Biochemist: The target is a CdiI immunity protein domain-containing protein from an Acetobacteraceae bacterium.

Target sequence: MSKMSLTKLRSWEKRFPELCHFLRCYLNNMIFEELDQGETTEEITILMVQNQFRTYSKKVLEQLSELIALIKKGKIDANQFLKEIWSEKLYEYNHISTLEWFEIIEKILKENVPKRKKDPLDPDDFED

Starting minibinder: MTEEEMKKLIKKTAKEIAEKLKNPEKRREGFIKKIRFDQYLYEKGNDSSKLYDEFIKELKKALQ

Computed backbone of the complex, before any changes:
């Protein structure tokens, strides 16, 4: 485990459960740094939307939009948030701010969640 | 499933996923397998954060 407080991580996970999971597990440079030239944020996010449950993807988007709003109001520091959830922005995006990176992810989610194809393994797809 | 059985599954699955992610031709397949396993762990409810921590640890180890 990193040196960061586990209490802070669990607190963020209570507030933003799906978003923290997404950022830690799919877009975390600490996991993928050995895979230089791997998939971009766009490719990974689209794969997530297509392969995770529809409700998960909707919740990631909702929670991300709320986080972006809090960052813009100055209530949360984007870099400190990533550090506290034991995650790291993908290396290919080091030349833009973390807020800009979050805004890119939000745009991808807004464009792709409505276009998500039906998945026979997702019970939520049979409610539509 | 016991705690020890879950730890063994996580370790085995992390190794399989890492093997695919290290191979550029199988990297998309590796990500899809990872997403499905993350989905499985997410469905475990109260223990999901602990299971993710163990999975991330094993995946990073296997990717090195």
């Amino acid at each position: 485990m990193s040196k960061m407080s586990l209490t802070k991580l669990r607190s963020w996970e209570k507030r933003f459960p799906e978003l923290c999971h997404f950022l830690r597990c799919y877009l975390n440079n600490m996991i993928f740094e050995e895979l230089d030239q791997g998939e971009t944020t766009e490719e990974i996010t689209i794969l997530m939307v297509q392969n995770q449950f529809r409700t998960y993807s909707k919740k990631v988007l909702e929670q991300l939009s709320e986080l972006i709003a809090l960052i813009k109001k100055g209530k949360i520091d984007a870099n400190q948030f990533l550090k506290e959830i034991w995650s790291e922005k993908l290396y290919e995006y080091n030349h833009i701010s973390t807020l800009e990176w979050f805004e890119i992810i939000e745009k991808i989610l807004k464009e792709n969640v409505p276009k998500r194809k039906k998945d026979p393994l997702d019970p939520d797809d049979f409610e539509d | 499933m016991t705690e020890e059985e879950m730890k063994k599954l996580i370790k085995k699955t992390a190794k399989e996923i890492a093997e695919k992610l290290k191979n550029p031709e199988k990297r998309r397949e590796g990500f899809i397998k990872k997403i499905r396993f993350d989905q499985y762990l997410y469905e475990k409810g109260n223990d999901s954060s602990k299971l993710y921590d163990e999975f991330i640890k094993e995946l990073k180890k296997a990717l090195q």

Structural biologist: Every structure and outcome here is a computed prediction, with no laboratory measurement behind it.

Biochemist: The first round changes the binder's aspartate 38 to methionine and lysine 60 to arginine. What happens?

Structural biologist: Predicted affinity stays about the same, so the starting design remains our template, the best so far. Met38 keeps aspartate's contacts with target His21 and Tyr26 and adds Cys25, while Arg60 hydrogen-bonds to the backbone of target Met30. Binder Ile32 and Arg36 lose their hold on target Asn51, perhaps cancelling the gains.

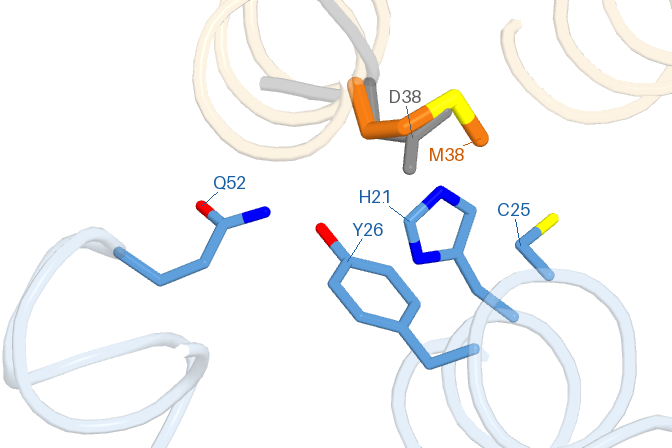
Aspartate 38 to methionine, with the old side chain gray, the new one orange, and target His21, Cys25 and Tyr26 blue. The close-ups each come from a single predicted structure, whose polar contacts are dashed; the text goes by what most predictions agree on, which may be fewer bonds.

Biochemist: What about aspartate 38 to asparagine alone?

Structural biologist: It is predicted to be harmless, and the template stands. The similarly sized but neutral amide stays against target Tyr26 and leaves His21. The backbone of binder Ile35 gains a hydrogen bond to that tyrosine, which may compensate.

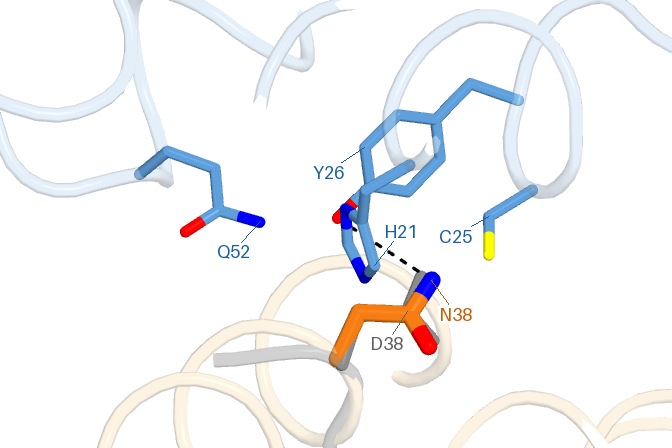
Aspartate 38 to asparagine, near target His21 and Tyr26.

Biochemist: And aspartate 38 to asparagine with aspartate 53 to glutamate?

Structural biologist: The pair is predicted to impair binding, and the binder cannot be placed reliably. Since Asn38 alone is tolerated, suspicion falls on Glu53. Asp53, in the binder's third helix, forms salt bridges with target Arg10 and Arg24, and a longer acid may fit them poorly.

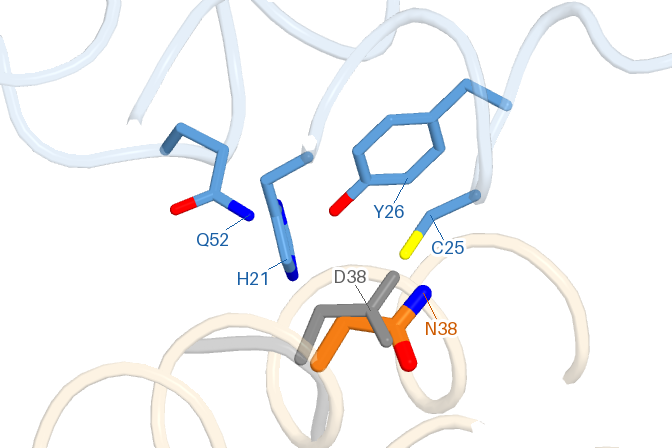
Aspartate 38 to asparagine, beside target His21, Cys25 and Tyr26.

Biochemist: Next is tyrosine 42 to leucine, in the second helix.

Structural biologist: Predicted affinity increases sharply, and this becomes the template. Tyr42 lies against target Glu18 and hydrogen-bonds to it, whereas Leu42 nestles against target His21 and Tyr56. I infer that a compact hydrophobic side chain between those rings is worth more than the polar contact.

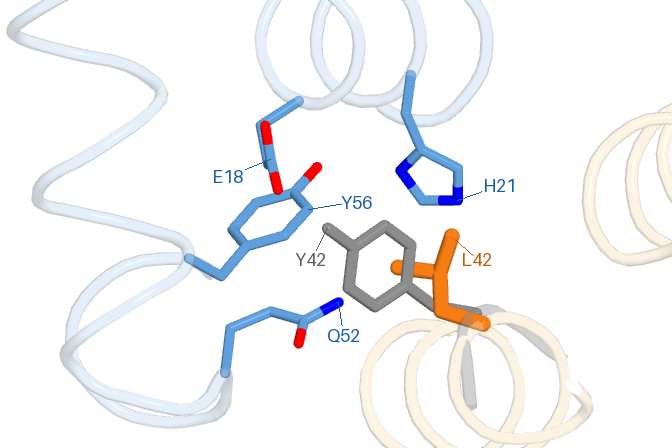
Tyrosine 42 to leucine, with target Glu18, His21 and Tyr56.

Biochemist: On that template, how do threonine 13 to arginine and aspartate 38 to asparagine fare?

Structural biologist: They are predicted to be very harmful, and both are dropped. Thr13, in the first helix, has no lasting target contact, while Arg13 reaches Phe126 and Asp128 in the target's tail. But Asn38 gives up target His21 and a hydrogen bond that Asp38 now makes to Tyr26. Binder Asp53 also loses its bridge to target Arg10.

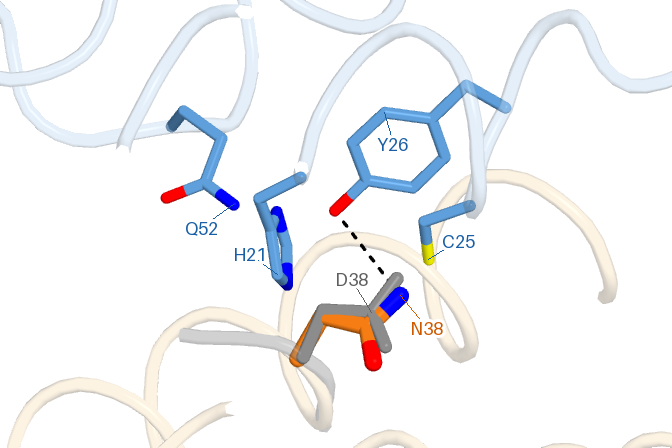
Aspartate 38 to asparagine, facing target His21, Tyr26 and Gln52.

Biochemist: What does aspartate 38 to asparagine do by itself here?

Structural biologist: Predicted affinity decreases steeply, with no dependable placement of the binder, so Asp38 stays. This replacement is enough to account for the previous decline. With Leu42 a helical turn away, the carboxylate's hydrogen bond to target Tyr26 seems to matter, so tolerance on one template need not transfer to another.

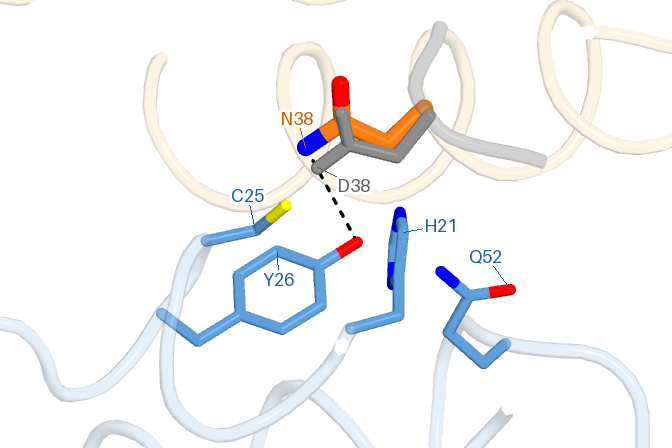
Aspartate 38 to asparagine, shown with target His21, Cys25 and Tyr26.

Biochemist: How about lysine 34 to alanine?

Structural biologist: That is predicted to impair binding, so we keep lysine. Its amine hydrogen-bonds to the backbone of target Cys25, which a methyl group cannot do. Ala34 makes a hydrogen bond to target Tyr26 through its own backbone, apparently an inadequate substitute.

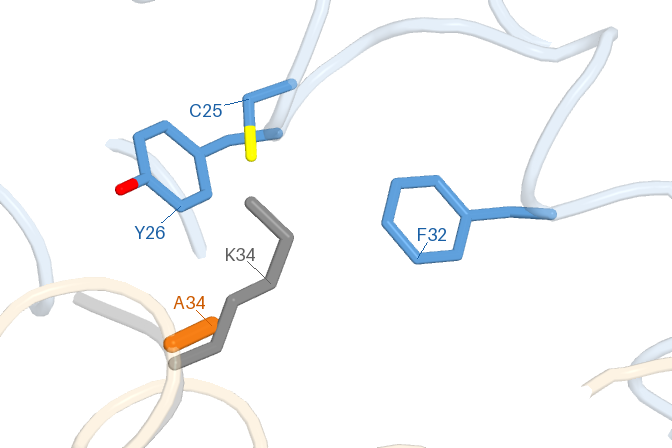
Lysine 34 to alanine, near target Cys25, Tyr26 and Phe32.

Biochemist: Now leucine 21 to asparagine, with phenylalanine 31 to lysine.

Structural biologist: Predicted affinity falls a long way, and the binder's position becomes uncertain. Leu21 only grazes target Phe32 and Leu35, but Phe31 sits among target Phe32, Glu39, Ile44 and Leu47. A charge in that largely oily pocket is a plausible cause, though the replacements are not separated. Neither is kept.

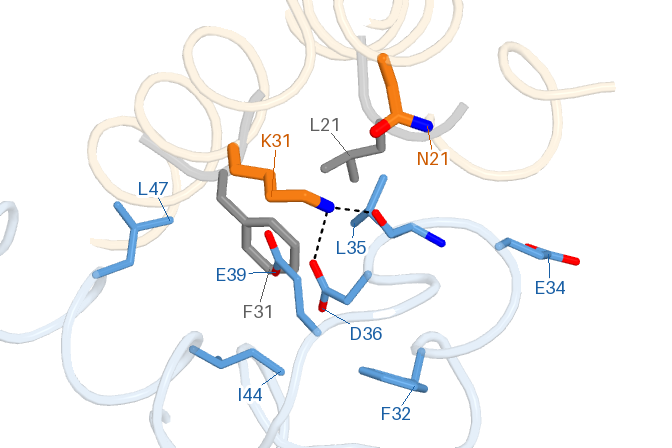
Leucine 21 to asparagine and phenylalanine 31 to lysine, with target Phe32, Leu35, Ile44 and Leu47.

Biochemist: What of threonine 13 to arginine with asparagine 46 to lysine?

Structural biologist: This pair is predicted to improve binding and gives a new template. Unlike threonine, Arg13 engages the target's acidic tail, lying against Phe126, hydrogen-bonding to its backbone and forming a salt bridge with Asp128. Binder Lys12 and Lys33 gain bridges to the tail too. Loop position 46 has no stable target contact before or after, so any contribution from it is unexplained.

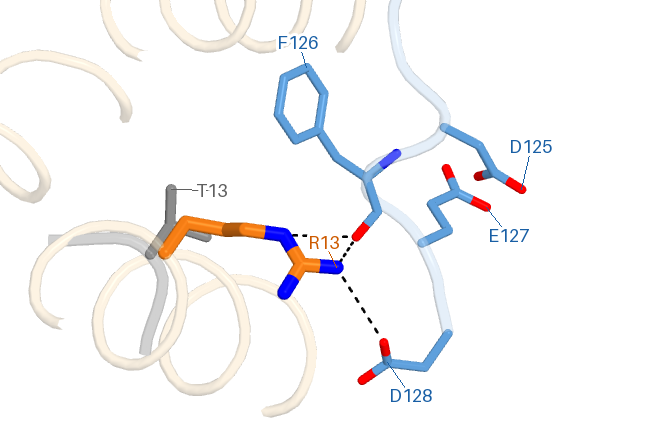
Threonine 13 to arginine, beside target Phe126 and Asp128.

Biochemist: Then aspartate 38 to asparagine, with leucine 42 to tyrosine?

Structural biologist: Predicted affinity decreases greatly, and the template stands. Tyr42 returns to target Glu18 and leaves Tyr56, while Asn38 loses target His21 and the Tyr26 hydrogen bond. The binder shifts, and its first helix loses salt bridges to the tail. This agrees with the earlier preference for Leu42 alongside Asp38.

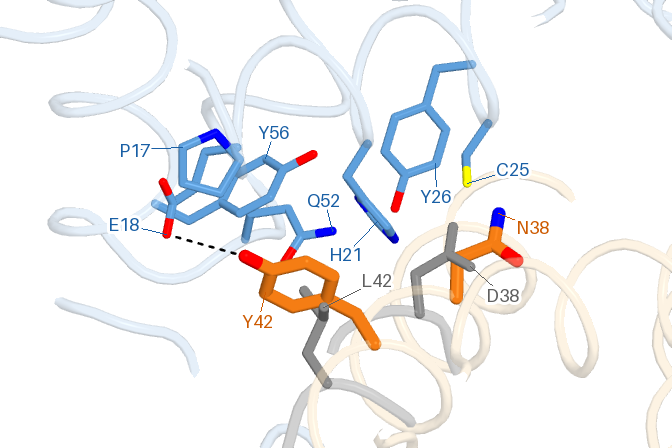
Leucine 42 to tyrosine and aspartate 38 to asparagine, with target Glu18, His21, Tyr26 and Tyr56.

Biochemist: Suppose we change arginine 13 to phenylalanine and tyrosine 52 to alanine.

Structural biologist: Together they are predicted to be helpful, and both join the template. Phe13 gives up arginine's polar bonds but keeps target Phe126, a natural partner for an aromatic ring. Ala52 only brushes target His21, where tyrosine covers His21 and Cys25 and hydrogen-bonds to Glu13. Removing that bulk might let the third helix settle, as binder Ser49 now meets target Arg10, but neither replacement can take sole credit.

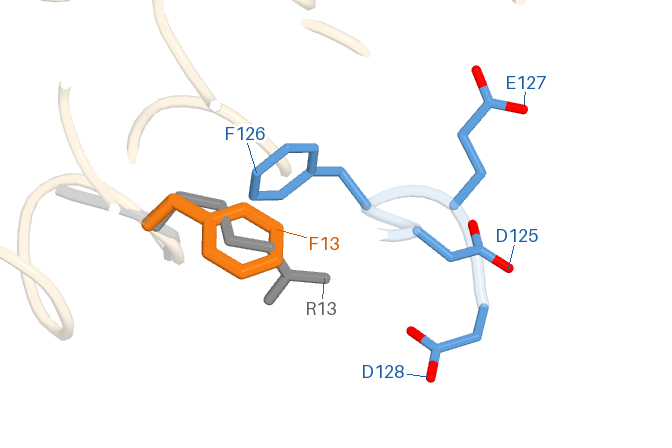
Arginine 13 to phenylalanine, near target Phe126 and Asp128.

Biochemist: And arginine 36 to lysine with leucine 42 to valine?

Structural biologist: These are predicted to impair binding, so neither stays. Lys36 retains target Phe126 but lacks arginine's hydrogen bond to Asn51. Val42 loses target Tyr56 and scarcely reaches His21. Both replacements preserve the chemistry while shortening the reach, and either could be responsible.

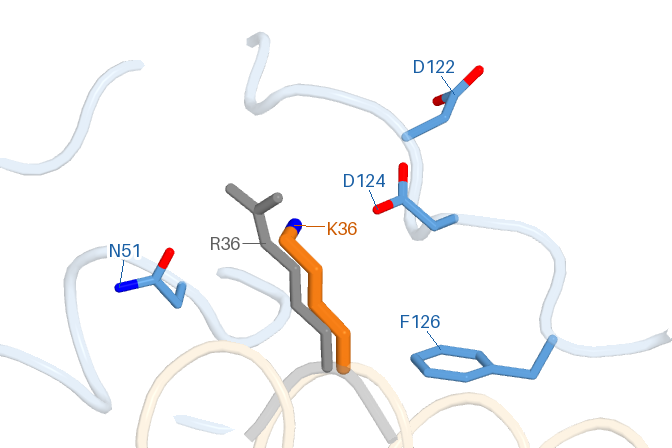
Arginine 36 to lysine, with target Asn51 and Phe126.

Biochemist: Near the binder's ends, what about methionine 1 to arginine and leucine 63 to tryptophan?

Structural biologist: A large decrease in predicted affinity rules the pair out. Arg1 turns methionine's contact with target Glu127 into a salt bridge, but binder Tyr40 and Lys44 lose that glutamate, suggesting competition. Meanwhile, bulky Trp63 trades leucine's contact with target Ile31 for Glu34 and Leu35.

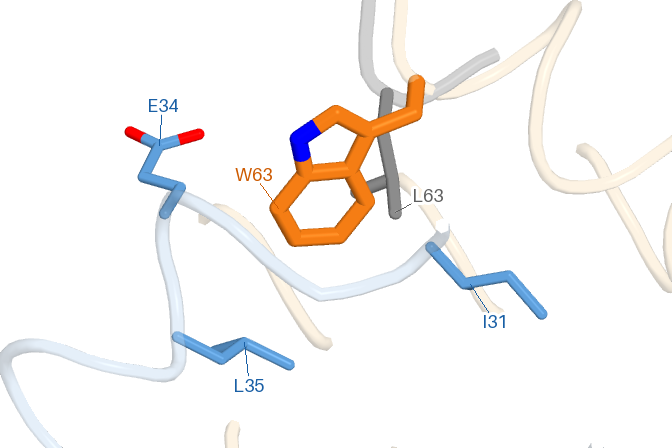
Leucine 63 to tryptophan, beside target Ile31, Glu34 and Leu35.

Biochemist: Next come leucine 21 to tyrosine and lysine 60 to arginine.

Structural biologist: They are predicted to be harmful, and the template is unchanged. Tyr21 adds target Phe32 to leucine's contact with Leu35. Arg60 keeps target Met30, bonds to its backbone and adds Ile31. Binder Lys34 loses target Phe32, possibly through crowding, but the contacts do not clearly explain the decline.

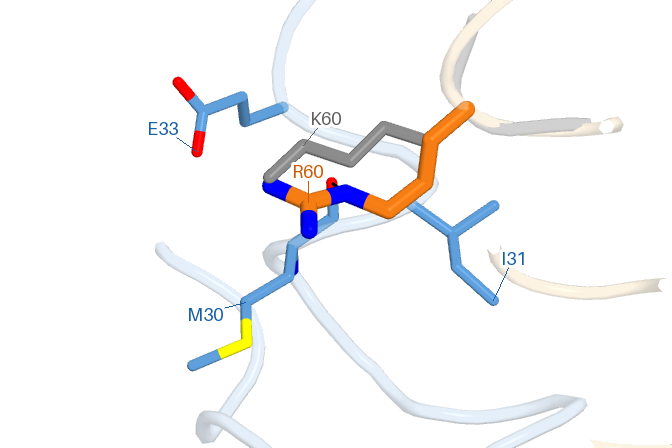
Lysine 60 to arginine, near target Met30 and Ile31.

Biochemist: Does glutamine 64 to arginine make a difference?

Structural biologist: Predicted affinity is essentially unchanged, so glutamine stays. Both side chains rest against target Glu34, and the added charge forms no salt bridge, perhaps because the chain's end is mobile.

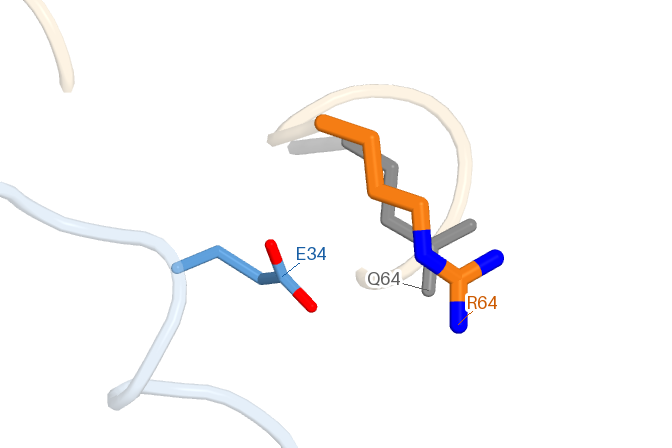
Glutamine 64 to arginine, with target Glu34.

Biochemist: How about arginine 28 to methionine and isoleucine 56 to tyrosine?

Structural biologist: The combination is predicted to impair binding severely and is discarded. Met28 keeps target Leu47 and adds Glu39. Ile56 fits against target Arg24, Cys25 and Ile31, but Tyr56 retains only Ile31, which binder Leu59 then loses. The ring may be too large here, though Met28 could also contribute.

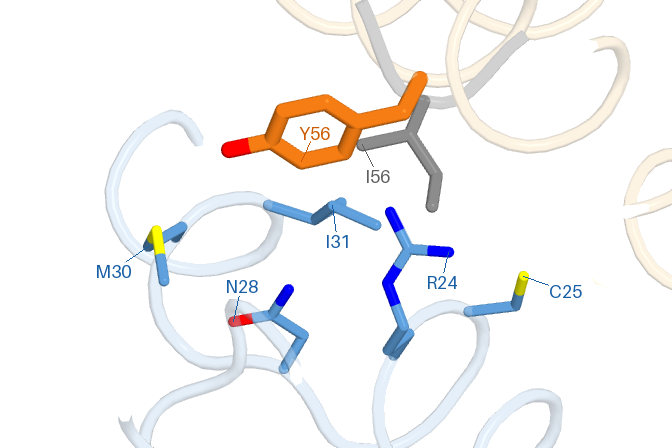
Isoleucine 56 to tyrosine, facing target Arg24, Cys25 and Ile31.

Biochemist: And leucine 42 to phenylalanine with glutamate 43 to aspartate?

Structural biologist: Predicted affinity decreases, so the template holds. Phe42 keeps target His21 and Tyr56 and adds Pro17 and Glu18, but binder Asp38 loses target His21 and its Tyr26 hydrogen bond, as though displaced by the ring. The shorter Asp43 also nearly loses glutamate's contact with target Phe53.

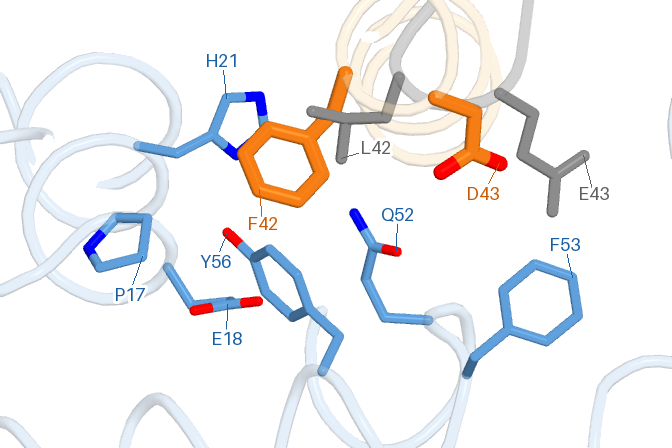
Leucine 42 to phenylalanine and glutamate 43 to aspartate, with target Glu18, His21, Phe53 and Tyr56.

Biochemist: What does glutamine 39 to leucine do?

Structural biologist: It is predicted to be harmful, and Gln39 remains. Both residues touch target Gln52 and Phe53, while binder Arg28 slips off target Leu47. The local contacts offer little explanation, although this partly polar spot may suit an unbranched amide better.

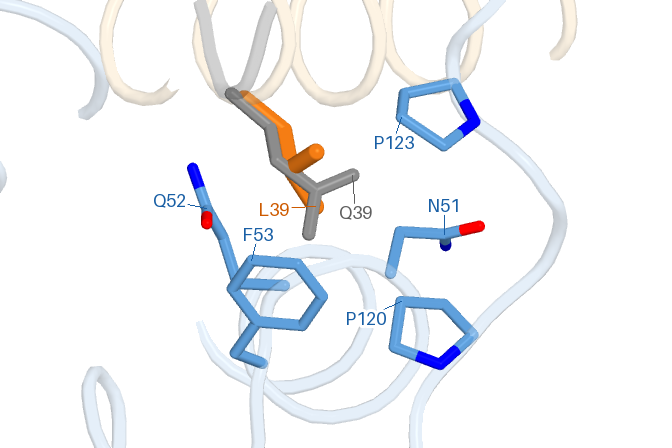
Glutamine 39 to leucine, beside target Gln52 and Phe53.

Biochemist: Now isoleucine 56 to alanine and leucine 63 to methionine.

Structural biologist: Predicted affinity decreases substantially, and neither is adopted. Ala56 loses target Arg24 and Cys25 and hardly reaches Ile31, while Met63 moves from target Ile31 to Leu35. Their shared retreat from that hydrophobic residue is a likely cause.

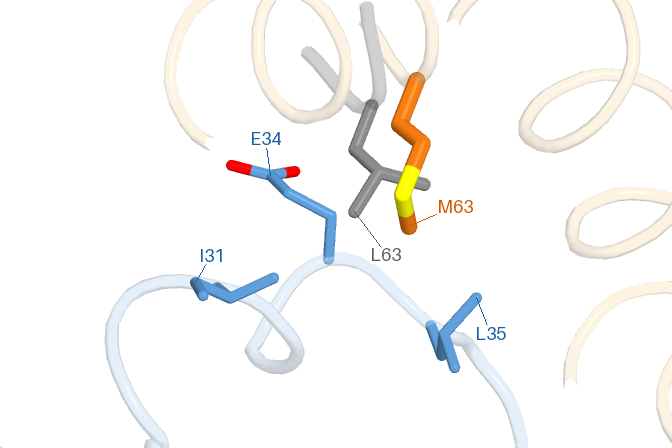
Leucine 63 to methionine, near target Ile31 and Leu35.

Biochemist: Which design comes out best overall?

Structural biologist: The template carrying Phe13, Leu42, Lys46 and Ala52. It has a confidently modelled interface and far higher predicted affinity than the start.

Its sequence is: MTEEEMKKLIKKFAKEIAEKLKNPEKRREGFIKKIRFDQYLLEKGKDSSKLADEFIKELKKALQ

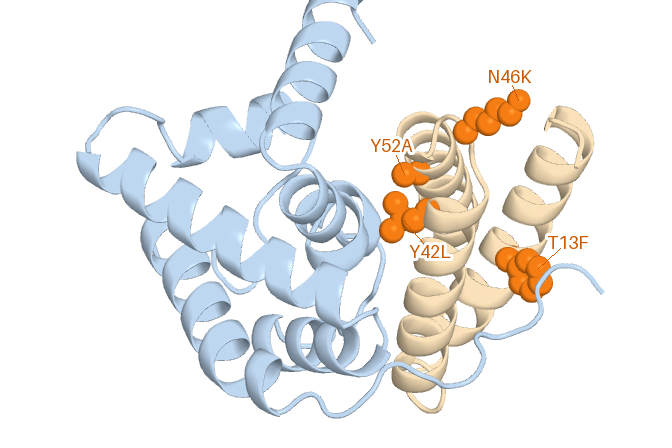
The final complex, with the target pale blue, the binder pale orange and side chains that differ from the start as orange spheres.

Biochemist: So what does this target want from a binder?

Structural biologist: The predictions favor a second helix with well-fitted hydrophobic side chains: Leu42 against target His21 and Tyr56, Phe31 in the pocket by target Phe32 and Ile44, and Ile32 and Ile35 along target Leu47. Between them go polar partners, with Lys34 bonding to the backbone of target Cys25, Asp38 to Tyr26 and Arg36 to Asn51, and Gln39 resting against target Gln52 and Phe53.

On the third helix, they favor the short acid Asp53 facing target Arg10 and Arg24, and medium aliphatic residues at 56, 59 and 63 around target Ile31. The target's tail takes aromatic residues such as Phe13 and Tyr40 at Phe126, and Lys44 at Glu127.

They argue most directly against tyrosine at 42, asparagine at 38 alongside Leu42, alanine at 34 and leucine at 39. Paired replacements also caution against a charge at 31, a longer acid at 53, and resizing 42, 56 or 63. Extra contacts alone do not raise predicted affinity, especially when a neighbor loses its partner.